Researcher: The target is a Ref family recombination enhancement nuclease from Enterobacterales, possibly just one domain: MAYARYRPSNKLIILKNYGRNPTAEERRFMDRMGKLPCIACLLHGQKSYEISLHHIDGRVKPGAHMRILPLCVWHHQHAAPREFRQRYPWLIPVHACGSVGGKSDFERRNNTQEFLLELAISLVDKIESGQLIL

The starting design is a 65-residue minibinder: MMSFKEFFESLSPEEKEQFKRNSKGEYKWKKYVKENGKDTELSEEFIKELMDFMIELIVKKIDKK

Computed backbone of the complex, before any changes:
Amino acid sequence: MAYARYRPSNKLIILKNYGRNPTAEERRFMDRMGKLPCIACLLHGQKSYEISLHHIDGRVKPGAHMRILPLCVWHHQHAAPREFRQRYPWLIPVHACGSVGGKSDFERRNNTQEFLLELAISLVDKIESGQLIL
Amino acid sequence: MMSFKEFFESLSPEEKEQFKRNSKGEYKWKKYVKENGKDTELSEEFIKELMDFMIELIVKKIDKK
Repeated sequence: MAYARYRPSNKLIILKNYGRNPTAEERRFMDRMGKLPCIACLLHGQKSYEISLHHIDGRVKPGAHMRILPLCVWHHQHAAPREFRQRYPWLIPVHACGSVGGKSDFERRNNTQEFLLELAISLVDKIESGQLIL
Repeated sequence: MMSFKEFFESLSPEEKEQFKRNSKGEYKWKKYVKENGKDTELSEEFIKELMDFMIELIVKKIDKK
């Protein structure tokens, strides 16, 4: 069964905005990145289009809105069901969910967040220039 | 300075396959390049070529589905 169609049951997403609002230019970048599928799933040849934007360094530091990754719920904040994690050991969240995931485990199986950022930027650029259709 | 293409073409077939596996998971790509003694400085051009290579691998895998 394709894990990309599965959703967490009864989960409340809590959005906190502790940092400054994005500038117009940052908003445009975030909108462009938000159109990508999950960059971690893509690395493994899977497309998952229901994503949220993960801030690599949080939302407070200067430039934080330019260091974002489009991630599915299973790579961002929530542990996928065990059968999916057994089938796809890389399907773990960058924000630890109980004993599952966390930055170290996420990067061990999905490359570094810096690598993924460079890859996402390159993908967006190619899509917008007409060099690639995903 | 060596381009990514020259770097990659200098690898044995086994090293090429390891590089592909390492770049998808359990791999810090800058560490792999540094540990293989090819180039300790990664230019913007090298990184662009690496990303183009990775995108091609991803597209091929997606297209095989």

How does it sit?

Modeller: Every structure and outcome here is a computed prediction, with nothing measured at the bench. Binder helix 4 supplies most of the interface. Its Ile47, Met51, Met54 and Ile55 lie along a target helix bearing Phe115, Glu118, Leu119, Ser122 and Leu123, while its Asp52 forms a salt bridge with target Lys126. Binder Ile58 rests against target Leu42, Leu43 and Leu119, and binder Lys61, Ile62 and Lys65 meet the target from His44 to Lys47. From helix 3, Ser23, Glu26 and Trp29 reach target Asn111, Arg108 and Phe115, respectively. This design is the reference until a step beats it.

Researcher: What do S23A, L50V, M51A and K61T do?

Modeller: They are predicted to weaken binding. Binder Ala51 keeps methionine's other partners but falls short of target Ser122, Thr61 lets go of target His44 and Gly45, and position 23 loses its hydrogen bond. New contacts, including Val50 against target Phe115, apparently don't compensate.

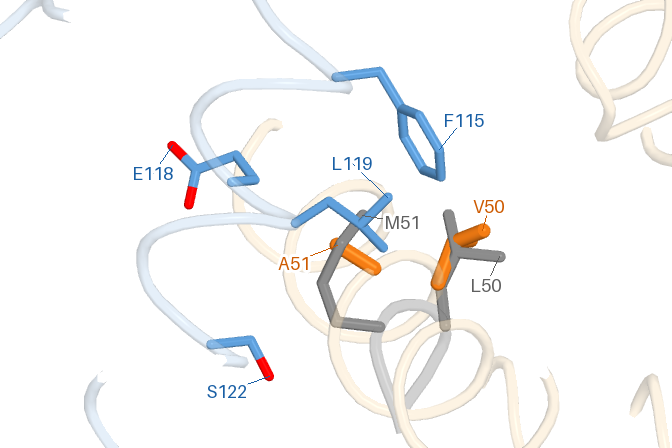
M51A and L50V by target Phe115, Glu118, Leu119 and Ser122, with old side chains gray, new ones orange and target residues blue. The close-ups each come from a single predicted structure, whose polar contacts are dashed; a bond that most other predictions lack is treated as absent in the text.

Researcher: And K28R, D52H, I58A and I62Y?

Modeller: Predicted binding is far weaker, with no reliable placement of the binder. Alanine probably leaves a gap against the target leucines, and histidine gives up the negative charge that paired with target Lys126.

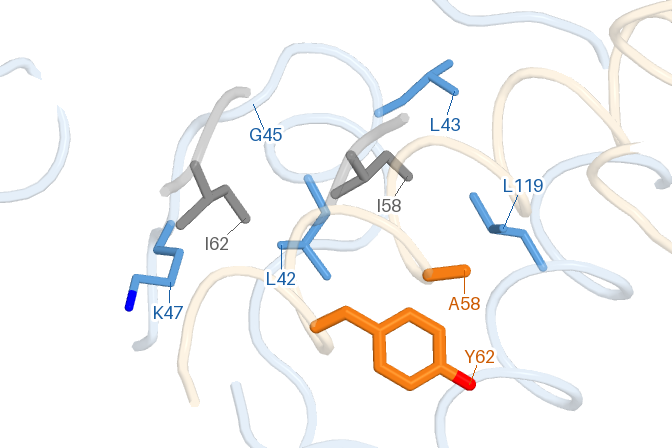
I62Y and I58A overlaid on the earlier pose, near target Leu42, Leu43, Gly45 and Lys47.

Researcher: How about M51L, D52E, I58E and K65H?

Modeller: That step underperforms badly in silico, and its position on the target is uncertain. D52E preserves the charge, but I58E would bury a carboxylate among target leucines, a plausible source of trouble.

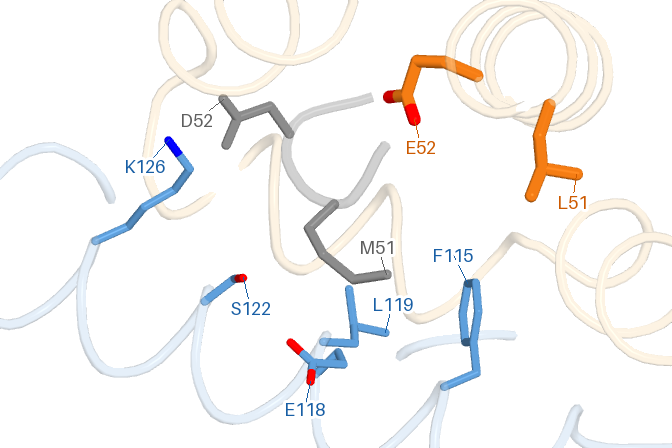
M51L and D52E overlaid on the earlier pose, near target Phe115, Leu119 and Lys126.

Researcher: What follows from W29L, M51D and I58V?

Modeller: The modelled interface deteriorates sharply, leaving no trustworthy arrangement. Aspartate would put a charge where methionine covers target Phe115 and Leu119, while both other mutations trim hydrophobic side chains that touch the target.

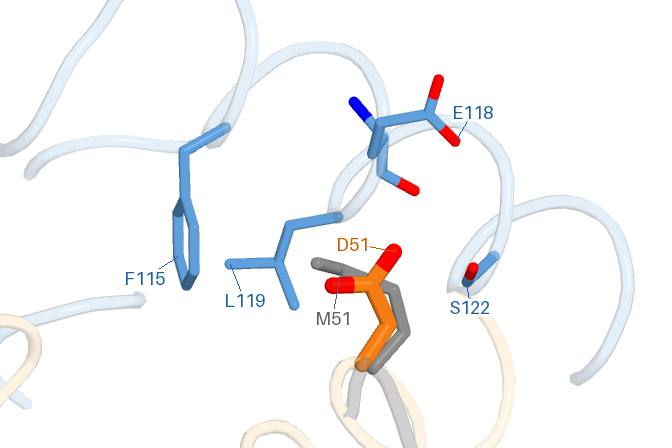
M51D overlaid on the earlier pose, near target Phe115, Glu118 and Leu119.

Researcher: What about K28E, I47E and K65L?

Modeller: The variant is predicted to bind worse. Binder position 47 no longer touches target Glu118, perhaps because the two glutamates repel. Leu65 trades lysine's hydrogen bond to target Gln46 for contact with Gly45, and binder Ile58 slips off target Leu42.

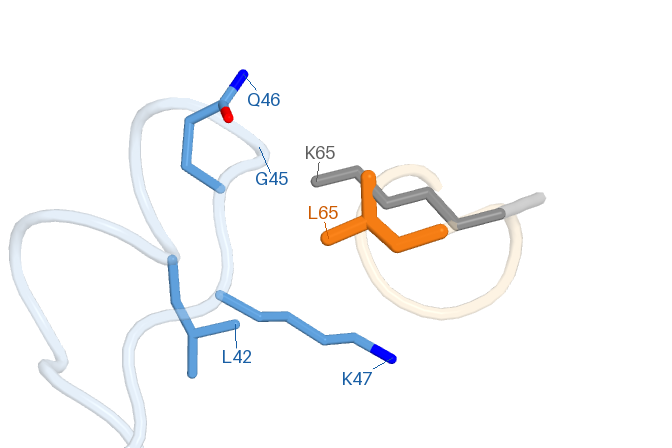
K65L near target Gly45 and Gln46, with the old binder overlaid on the new pose.

Researcher: And S23Y, I47H, M51L and K65Y?

Modeller: Predicted binding is weaker. Binder His47 gains a hydrogen bond to target Glu118, but Leu51 misses target Ser122, and both tyrosines forfeit the hydrogen bonds their positions had. The binder also shifts, so its Met2 meets target Phe115 in place of Trp29.

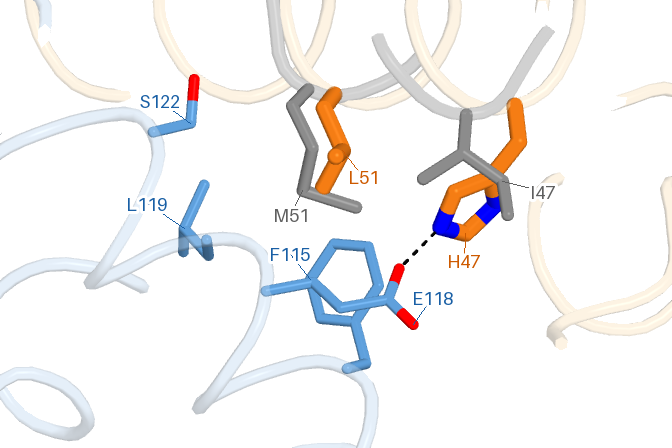
M51L and I47H beside target Phe115, Glu118, Leu119 and Ser122.

Researcher: How do I55M, I58Y and K61Q fare?

Modeller: They are predicted to weaken binding greatly, and no dependable complex emerges. Tyrosine may be too bulky and polar for isoleucine's place among the target leucines, though the other mutations could contribute.

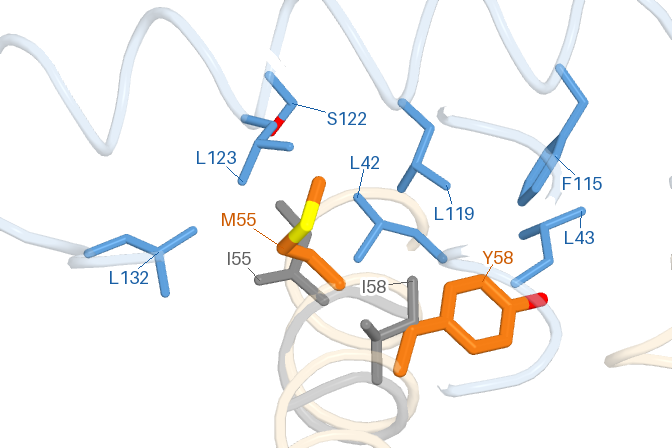
I58Y and I55M beside target Leu42, Leu43, Leu119 and Leu123.

Researcher: What of S10G, V59L, K61R and I62L?

Modeller: This step outperforms the reference in silico and replaces it. Binder Leu59 settles against target Leu132, which the shorter valine only grazes. Leu62 keeps target Gly45 and Lys47 and adds Leu42 and Gln46. Arg61 exchanges lysine's packing for a hydrogen bond to the backbone of target Leu43, while Gly10, in helix 1, makes no lasting contact. Fuller hydrophobic packing is a likely explanation, but no mutation is isolated.

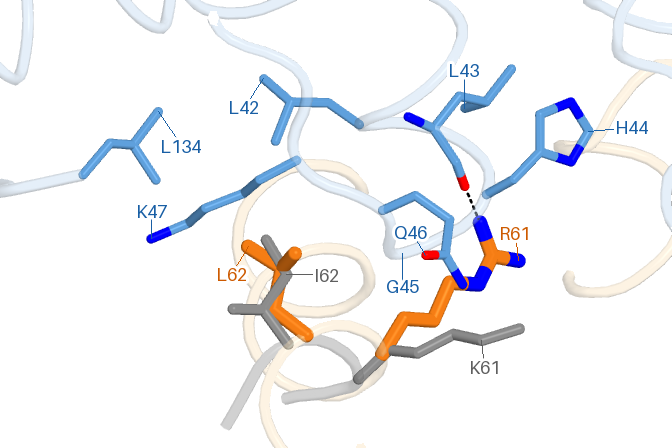
I62L and K61R beside target residues Leu42 through Lys47.

Researcher: From there, what do G25N, L50F, D52T and L59N do?

Modeller: The design is predicted to bind far worse and cannot be placed reliably. Threonine cannot form the salt bridge to target Lys126, and polar Asn59 seems ill suited to target Leu132. Extra bulk at binder positions 25 and 50 might also crowd the target.

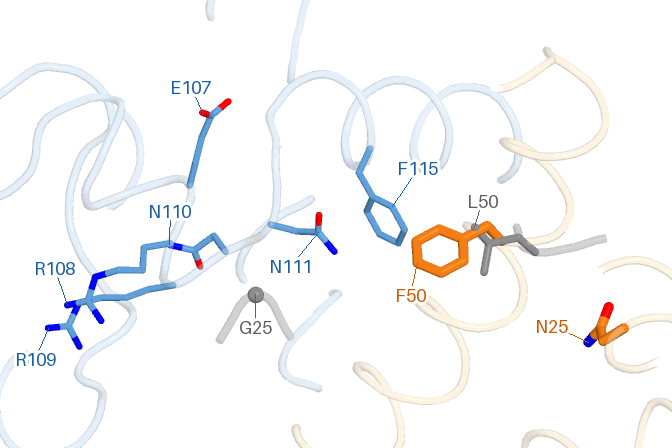
G25N and L50F overlaid on the earlier pose, near target Glu107 through Asn111 and Phe115.

Researcher: And E26K, M51W, I55F and L59E?

Modeller: Predicted binding is much weaker, without a convincing docked position. Aromatic rings at binder positions 51 and 55 may overfill the space against the target helix, and Glu59 would offer a charge to nonpolar target Leu132.

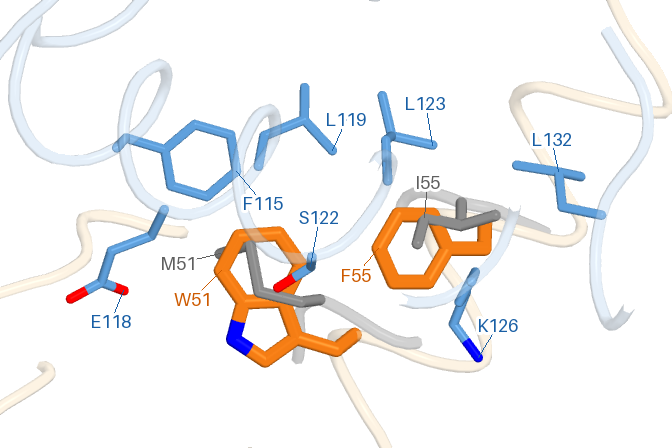
I55F and M51W beside target Phe115, Leu119, Ser122 and Leu123.

Researcher: What happens with W29L, I47W, M51F and L62E?

Modeller: The modelled interface deteriorates severely. Binder Leu29 loses tryptophan's contacts with target Asn111 and Phe115, Trp47 leaves target Glu118, and Phe51 misses target Ser122. Glu62 keeps none of leucine's packing, so the losses span both ends of helix 4.

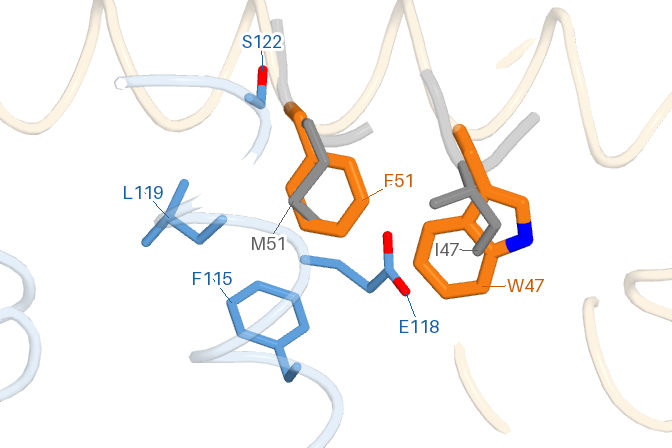
M51F and I47W beside target Phe115, Glu118, Leu119 and Ser122.

Researcher: How about G25M, I47V and R61K?

Modeller: They are predicted to strengthen binding, and all carry forward. Binder Lys61 keeps the bond to the target Leu43 backbone and also leans on Gly45. Val47 still meets target Glu118, while Met25 has no stable partner. The binder shifts, bringing its Met2, Phe7 and Gly10 onto target Glu118, Phe115 and Asn111, respectively. Its Ser23 and Trp29 release target Asn111 and Phe115, and Leu62 loses target Gln46. The gain may come from helix 1 taking over from helix 3.

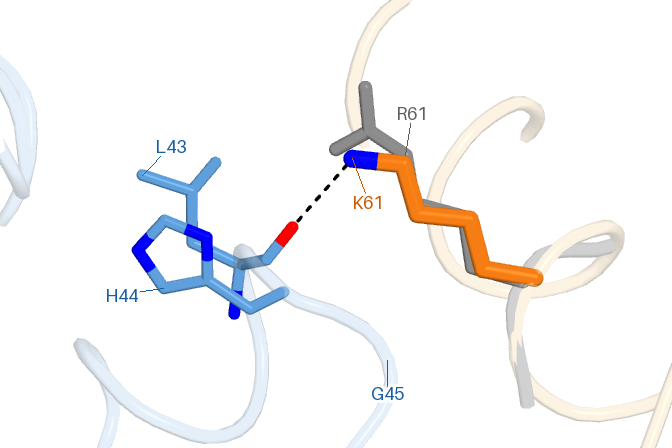
R61K beside target Leu43, His44 and Gly45.

Researcher: What do G10Q, L11V and L62M do to that reference?

Modeller: The variant underperforms heavily in silico. Binder Met62 keeps leucine's partners, but Gln10 merely rests against target Asn111, where glycine makes a backbone hydrogen bond. Val11 loses a faint touch there, and Met2 leaves target Glu118. A disturbed fit around helix 1 is plausible, though these changes hardly explain so large a drop.

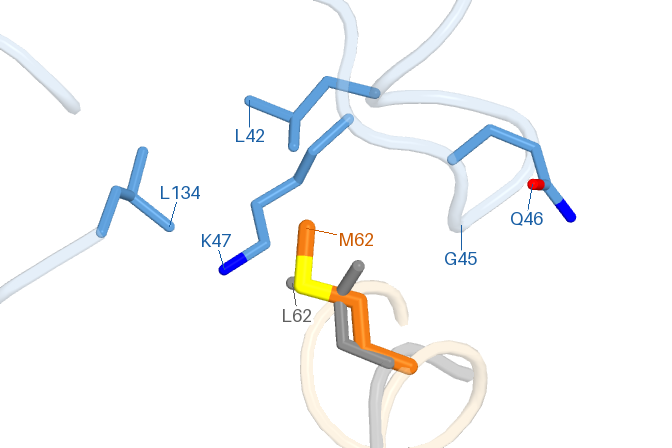
L62M beside target Leu42, Gly45, Gln46 and Lys47.

Researcher: And M51Q, I55V, I58G and L62A?

Modeller: Predicted binding is far weaker, with no credible pose. Each mutation makes helix 4's contact face smaller or more polar, and glycine may also loosen the helix.

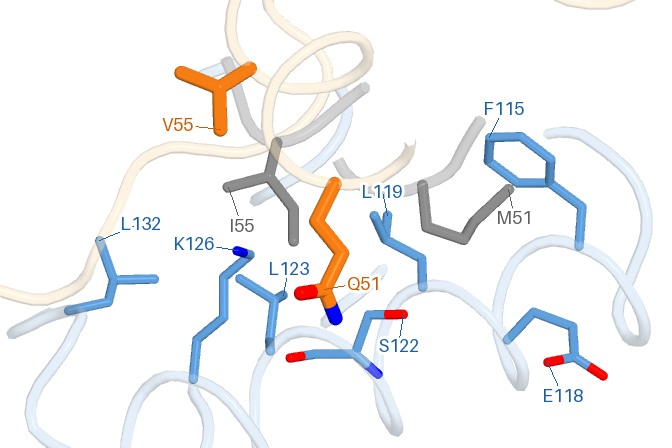
M51Q and I55V overlaid on the earlier pose, near target Phe115, Leu119 and Leu123.

Researcher: What about E26R, E44R, V47I and K65N?

Modeller: The modelled interface improves, making this the reference. Binder Asn65 hydrogen-bonds to the backbone of target Gly45, which lysine by now only brushes. Ile47 meets target Glu118 just as valine does. Binder positions 26 and 44 have no steady contact before or after, so the new bond may help, but an effect of the added positive charge can't be excluded.

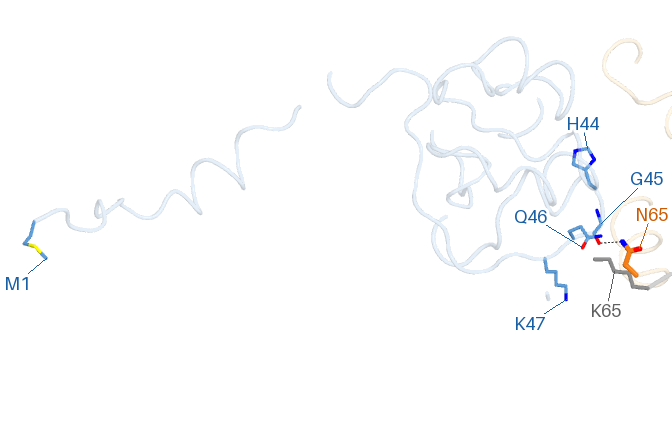
K65N beside target His44, Gly45, Gln46 and Lys47.

Researcher: How do E9D, E15D, Y27K and K31E fare?

Modeller: Predicted binding is about unchanged, so the reference stays. These positions in binder helices 1 to 3 lie essentially outside the interface, which probably explains their tolerance. Only Glu15's glancing contact with target Leu43 disappears.

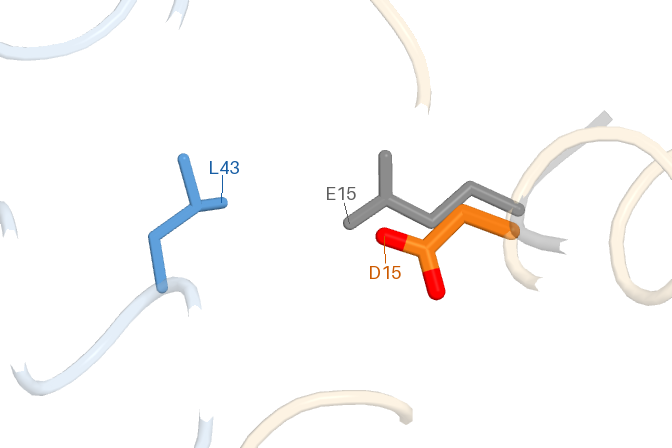
E15D beside target Leu43.

Researcher: And E15H, M54G, I58F and N65S?

Modeller: That variant is predicted to bind much worse, and its placement is unresolved. Gly54 removes a side chain that covers target Phe115, while Phe58, although hydrophobic, may be the wrong shape for the target leucines.

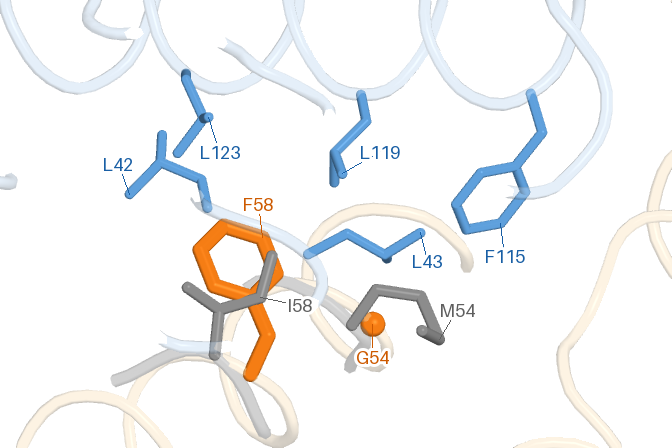
I58F and M54G beside target Leu42, Leu43, Phe115 and Leu119.

Researcher: Which design is best overall?

Modeller: The one carrying S10G, G25M, E26R, E44R, V59L, I62L and K65N. It is predicted to bind far better than the start, with a confidently modelled interface. Its sequence is: MMSFKEFFEGLSPEEKEQFKRNSKMRYKWKKYVKENGKDTELSREFIKELMDFMIELILKKLDKN

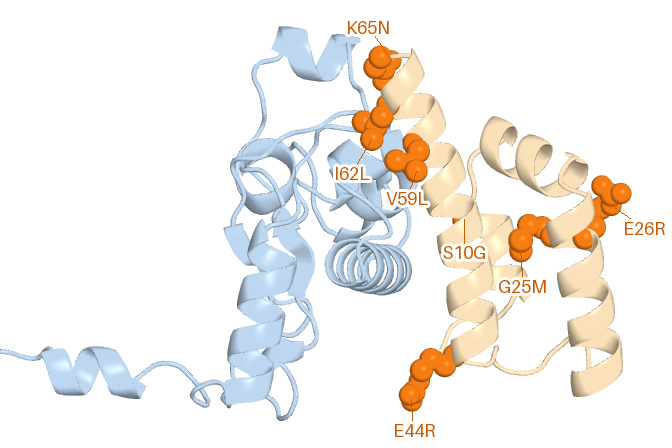
The final complex, with the target pale blue, the binder pale orange and side chains that differ from the start as orange spheres.

Researcher: So what does this target want from a binder?

Modeller: The predictions favor a helix with medium-sized hydrophobic side chains. Binder Met51 and Met54 cover target Phe115, Ile55 meets target Leu123, and Ile58 sits against target Leu42, Leu43 and Leu119. Leucines at binder positions 59 and 62 extend that face to target Leu132 and the loop around Gly45, while isoleucine or valine serves at position 47.

Around the edges, they favor binder Asp52 pairing with target Lys126, and Lys61 or Arg61 together with Asn65 bonding to the target backbone. In helix 1, Phe7 adds cover for target Phe115, and Gly10 bonds to target Asn111.

They disfavor charges, large aromatics or very small residues on helix 4's hydrophobic face. Every step replacing binder Met51, Ile55 or Ile58 underperforms in silico, although those mutations always come with others, so each position's share remains an inference.